# Nanobody variants against a bacterial DUF3791 protein

The target was a bacterial DUF3791 domain-containing protein, possibly a single domain of it.

Target sequence: MDKKLIRYTVACVNEFAANKSLTEKQAFYYLCNHGAMDFLVEFYDVEHTLSFEDAINDLTLVSQQNGGKIQ

Starting nanobody, numbered sequentially along the chain: QVQLVESGGGSVQAGGSLRLSCAASGNTSSLNVMGWFRQGPGKEREGVASILLRRGYTYYTDSVKGRFTISQDNAKNTIYLQMNSLKPEDTAMYFCAGLLSGSLRLLRPEAVDYWGRGTQVTVSS

All structures and binding effects described here came from computational prediction, not laboratory measurement.

## 1. Gly102→Arg

Gly102, in the binder's CDR3 loop, only grazed target Val46 and Leu50. Following Gly102→Arg, the binder was predicted to bind less tightly than the starting design, which remained the current lead.

The arginine packed against target Phe43, hydrogen-bonded to the Glu42 backbone and formed a salt bridge with Asp45, while binder Arg105 gained packing and a salt bridge with target Asp58. However, binder Leu52 lost target Phe39, binder Arg54 lost Phe43, and binder Ser103 lost its hydrogen bond to Asp58. Accommodating a large side chain here probably cost more than the new contacts repaid.

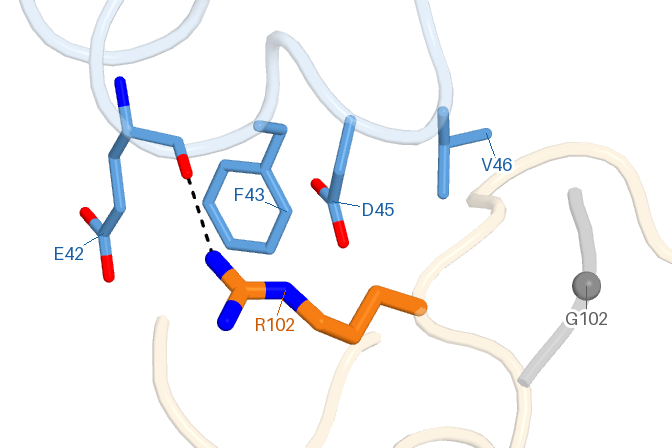
Gly102→Arg near target Glu42, Phe43, Asp45 and Val46, with the old binder overlaid on the new pose (old side chain gray, new one orange, target residues blue). Here and below, any dashes link polar atoms that lie close in one sampled model; only those that persist from model to model count as bonds in the text.

## 2. Arg105→Val

Binder Arg105, in CDR3, rested against target Asn57. Logged Arg105→Val. Predicted affinity for the target: greatly improved. This variant became the current lead.

Valine kept the Asn57 contact, so the contacts alone did not explain the gain. A compact, nonpolar side chain may have settled against this helix more easily than a long, flexible, charged one.

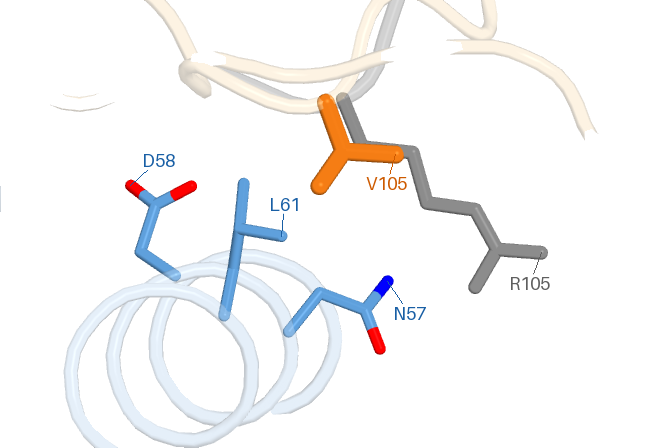
Arg105→Val beside target Asn57, Asp58 and Leu61.

## 3. Arg54→Ser

In the binder's CDR2 loop, Arg54 lay against target Phe43. With Arg54→Ser, the binder was expected to bind far less tightly than the current lead.

The variant had no reliable docked structure. Serine was probably too short to cover the aromatic ring, and the replacement also removed a positive charge near target Glu42.

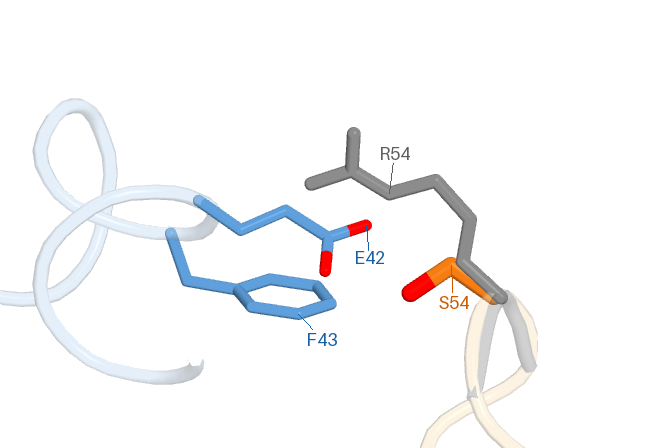
Arg54→Ser overlaid on the lead's pose, with target Glu42 and Phe43.

## 4. Tyr59→Met

Binder Tyr59, in CDR2, packed against target Leu61. As a result of Tyr59→Met, predicted affinity fell sharply, and the replacement was dropped.

Methionine still reached Leu61, and binder Leu106 picked up a contact with target Asp54, so no missing contact accounted for the decline. A flat, rigid ring may have covered the leucine better than a flexible chain could.

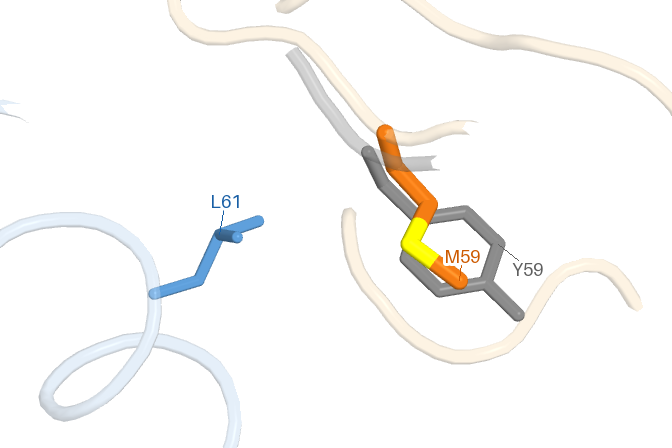
Tyr59→Met next to target Leu61.

## 5. Arg55→Asp

Binder Arg55, in CDR2, packed against target Glu42 and Phe43 and formed a salt bridge with Glu42. Put simply, Arg55→Asp made the binder stick much less tightly in the prediction, and the lead kept its arginine.

No dependable binding arrangement emerged. Aspartate could not form the salt bridge, and its negative charge would likely have been repelled by Glu42.

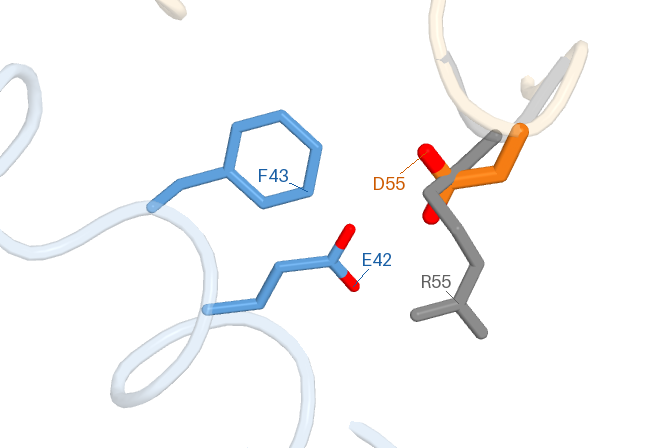
Arg55→Asp superposed on the lead's pose, with target Glu42 and Phe43.

## 6. Asn32→Asp

Asn32, in the binder's CDR1 loop, made only glancing contact with target Phe43 and Val46. Within the binder, the Asn32→Asp change greatly decreased predicted affinity, and it was not kept.

Aspartate found no stable partner, and the binder shifted on the target. Binder Arg55 stopped packing against target Glu42, binder Ser103 lost target Asp54, and binder Leu104 lost its backbone hydrogen bond to target Asp58. Since asparagine and aspartate are similar in size, the likely problem was a negative charge facing a nonpolar patch flanked by acidic residues.

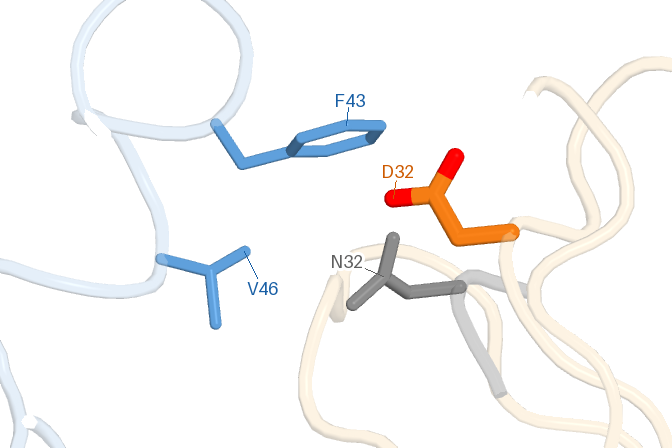
Asn32→Asp near target Phe43 and Val46.

## 7. Leu52→Val

Binder Leu52, in CDR2, touched both Phe39 and Phe43 of the target. Following Leu52→Val, the binder was predicted to bind much more weakly, leaving the current lead unchanged.

Its position on the target became uncertain. Valine is also hydrophobic, but it is shorter and branches closer to the backbone, so it probably could not reach both rings well.

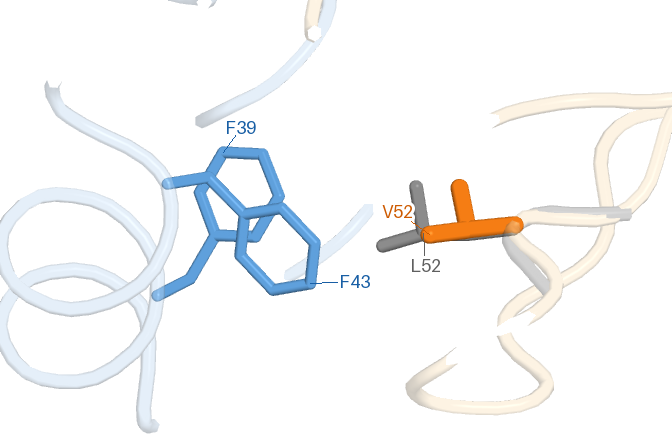
Leu52→Val placed on the lead's pose, with target Phe39 and Phe43.

## 8. Arg55→Leu

In the current lead, binder Arg55 combined packing against target Glu42 and Phe43 with a salt bridge to Glu42. Logged Arg55→Leu. Predicted affinity for the target: much worse. The variant was set aside.

Leucine preserved both packing contacts but not the salt bridge. Together with the aspartate variant, this suggested that the position needed a positive charge, and that nonpolar contact was not enough.

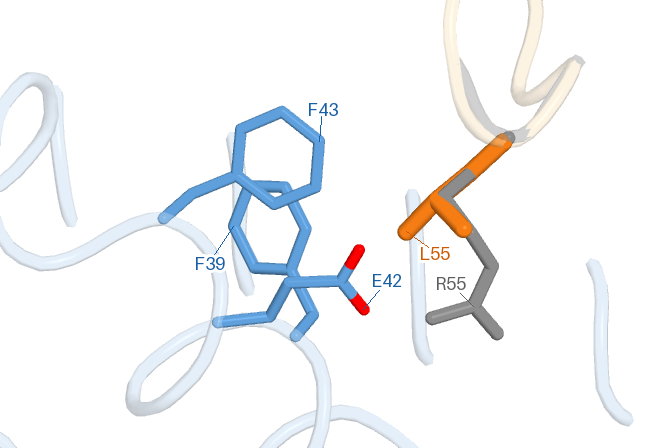
Arg55→Leu with target Phe39, Glu42 and Phe43.

## 9. Tyr57→Pro

Binder Tyr57, in CDR2, nestled against target Phe39, Val62 and Gln65 and hydrogen-bonded to Asn66. With Tyr57→Pro, the binder was expected to bind far less tightly, so tyrosine stayed.

The complex could not be modelled with confidence. Proline offered neither the aromatic ring nor the hydroxyl, and its restricted backbone may also have distorted the loop.

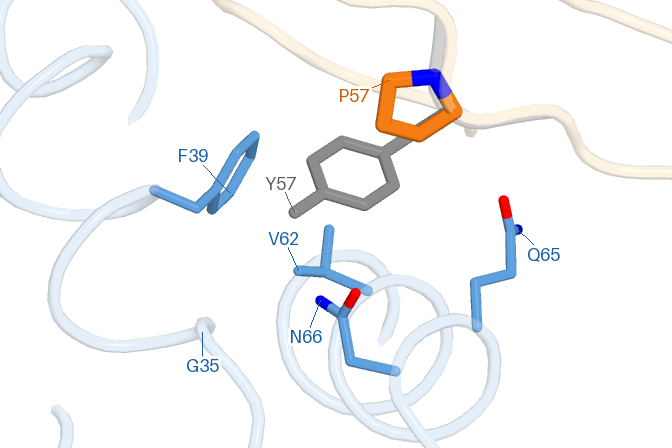
Tyr57→Pro overlaid on the lead's pose, with target Gly35, Phe39, Val62, Gln65 and Asn66.

## 10. Leu104→Glu

Binder Leu104, in CDR3, packed against target Leu61 and made a backbone hydrogen bond to Asp58. As a result of Leu104→Glu, computed affinity decreased steeply, and the current lead stood.

The variant lacked a trustworthy bound structure. A backbone hydrogen bond can in principle survive such a replacement, so the side chain was the likelier cause. It traded a hydrophobic contact for a negative charge close to target Asp54 and Asp58.

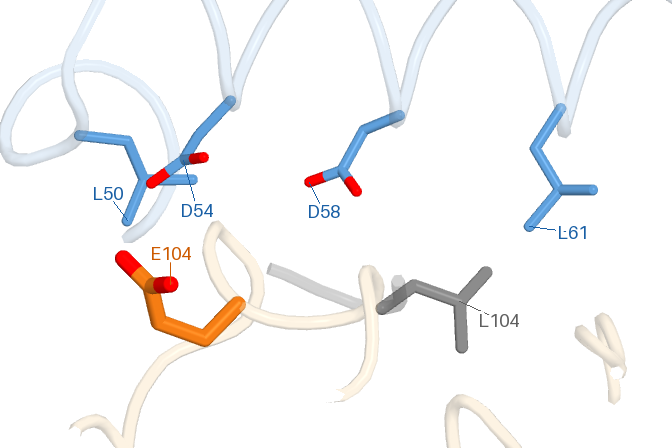
Leu104→Glu superposed on the lead's pose, with target Leu50, Asp54, Asp58 and Leu61.

## 11. Tyr57→Phe

This replacement removed only the hydroxyl of binder Tyr57, which touched target Phe39, Val62 and Gln65 and hydrogen-bonded to Asn66. Put simply, Tyr57→Phe was predicted to make the binder stick far less tightly, and it was not carried forward.

No convincing docking was found even though the ring remained. This pointed to the hydroxyl, and probably its bond with Asn66, as an important anchor.

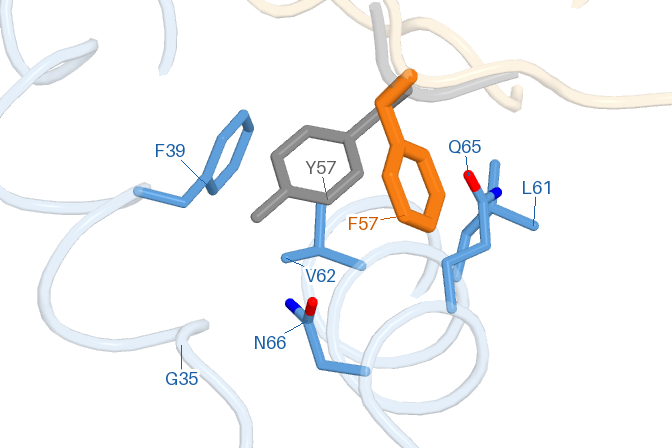
Tyr57→Phe placed on the lead's pose, with target Gly35, Phe39, Leu61, Val62, Gln65 and Asn66.

## 12. Tyr57→Gln

Glutamine was substituted for binder Tyr57, the residue that linked target Phe39, Val62, Gln65 and Asn66. Within the binder, the Tyr57→Gln change sharply decreased modelled affinity, and the lead was retained.

The bound arrangement was again unresolved. Glutamine can form hydrogen bonds but lacks tyrosine's reach and broad face. The three replacements together suggested that this site needed both the ring and the hydroxyl at its tip.

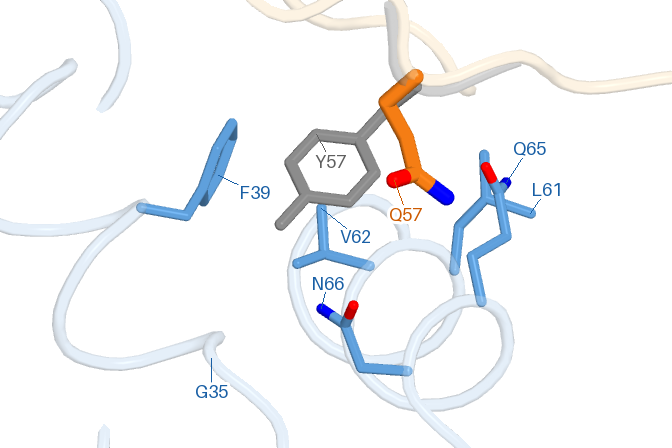
Tyr57→Gln overlaid on the lead's pose, with target Gly35, Phe39, Leu61, Val62, Gln65 and Asn66.

## 13. Tyr59→Leu

Binder Tyr59 lay against target Leu61 in the current lead. Following Tyr59→Leu, the binder was predicted to hold the target much less tightly, and the variant was discarded.

It could not be placed on the target with any certainty. As with methionine, hydrophobicity alone seemed an inadequate substitute for tyrosine's size and shape.

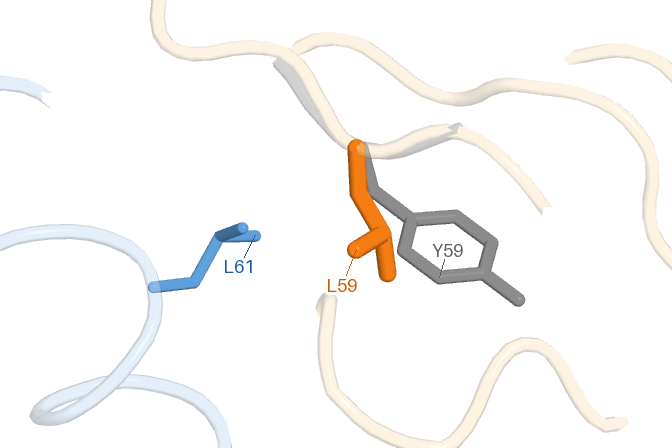
Tyr59→Leu superposed on the lead's pose, with target Leu61.

## 14. Tyr59→Asp

Here a short, acidic side chain took the place of binder Tyr59, a packing partner of target Leu61. Logged Tyr59→Asp. Predicted affinity for the target: greatly worsened. The current lead did not change.

Aspartate still touched Leu61, but a carboxylate is a poor match for a leucine. All three replacements lacked an aromatic ring, which suggested that the quality of this contact mattered more than its mere presence.

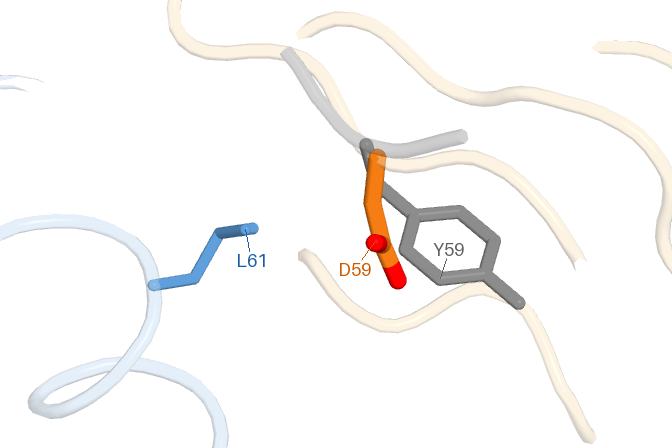
Tyr59→Asp next to target Leu61.

## 15. Gly102→Ile

Binder Gly102 sat at the edge of contact with target Val46 and Leu50. With Gly102→Ile, the binder was expected to bind far less tightly, so glycine was kept.

No reliable complex was obtained, although isoleucine matched those nonpolar neighbours chemically. Since arginine had also fared worse, the position probably had little room for a side chain, or the loop needed a backbone shape that glycine adopts easily.

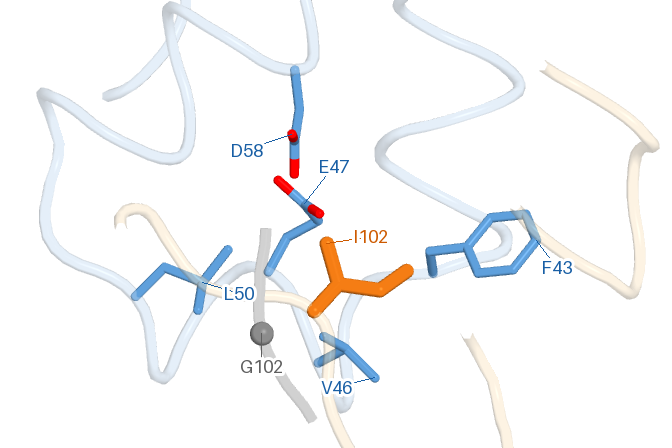
Gly102→Ile placed on the lead's pose, with target Phe43, Val46, Glu47, Leu50 and Asp58.

## 16. Asn32→Tyr

Binder Asn32 only brushed target Phe43 and Val46. As a result of Asn32→Tyr, predicted affinity increased. This variant, which also carried Val105, became the current lead.

Tyrosine turned both marginal contacts into proper packing. Its large, uncharged ring probably covered a hydrophobic patch that asparagine had left underused and that had not suited aspartate.

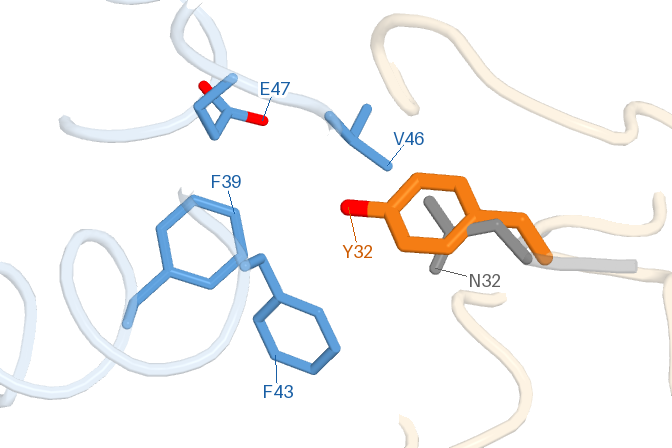
Asn32→Tyr with target Phe39, Phe43, Val46 and Glu47.

## 17. Val105→Arg

In the current lead, binder Val105 packed against target Asn57 and Leu61, and this replacement restored the starting residue. Put simply, Val105→Arg made the binder stick far less tightly in the prediction, and valine was retained.

The variant had no well-defined position on the target. The result agreed with the earlier replacement in the opposite direction: compact nonpolar packing seemed to suit this spot better than arginine, despite the acidic target residues nearby. Tyr32 did not make up for the loss.

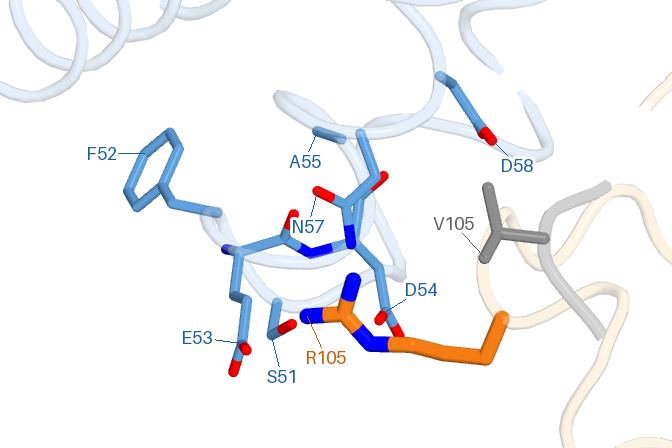
Val105→Arg overlaid on the lead's pose, with target Ser51, Phe52, Glu53, Asp54, Ala55, Asn57 and Asp58.

## The best design and what the target wants

The best design carried Arg105→Val and Asn32→Tyr. It was predicted to bind far more tightly than the starting nanobody, with a confidently modelled interface.

Final sequence: QVQLVESGGGSVQAGGSLRLSCAASGNTSSLYVMGWFRQGPGKEREGVASILLRRGYTYYTDSVKGRFTISQDNAKNTIYLQMNSLKPEDTAMYFCAGLLSGSLVLLRPEAVDYWGRGTQVTVSS

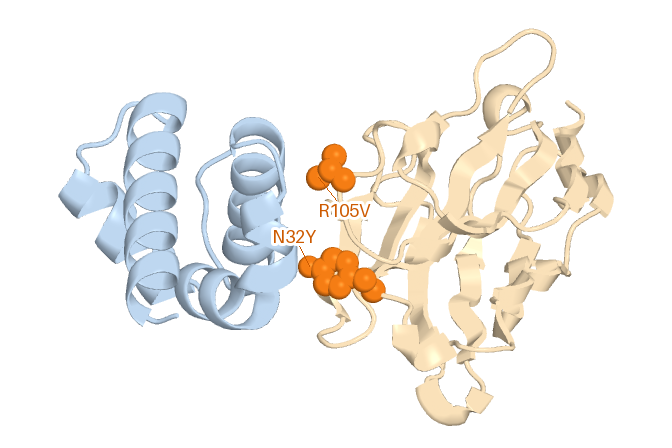
The whole final complex, with the target in pale blue, the binder in pale orange and the side chains that differ from the start as orange spheres.

The predictions favored covering the target's Phe39, Phe43 and Val46 with well-fitted side chains: a full-length leucine at binder position 52 and a tyrosine at 32. Next to that patch they favored arginines at binder positions 54 and 55, which in the final design both packed against target Phe43 and formed salt bridges with Glu42.

Along the target helix from Asp54 to Asn66, they favored tyrosine at binder position 57, its ring against Phe39, Val62 and Gln65 and its hydroxyl available to Asn66. Target Leu61 was best served by binder Tyr59, Leu104 and the compact Val105. Hydrogen bonds from binder Thr58 to target Gln65 and from binder Ser103 and the Leu104 backbone to Asp58 added support, as did a salt bridge from binder Arg108 to target Asp54. Binder positions 58, 103 and 108 were not varied.

The predictions disfavored acidic residues at binder positions 32, 55, 59 and 104, bulky replacements for Gly102, and arginine at 105. They also disfavored trimming the established CDR2 side chains, even by a single carbon or hydroxyl. Positive charge was favored where it paired with target Glu42 without displacing other contacts, and close-fitting, uncharged side chains were favored over the hydrophobic patches.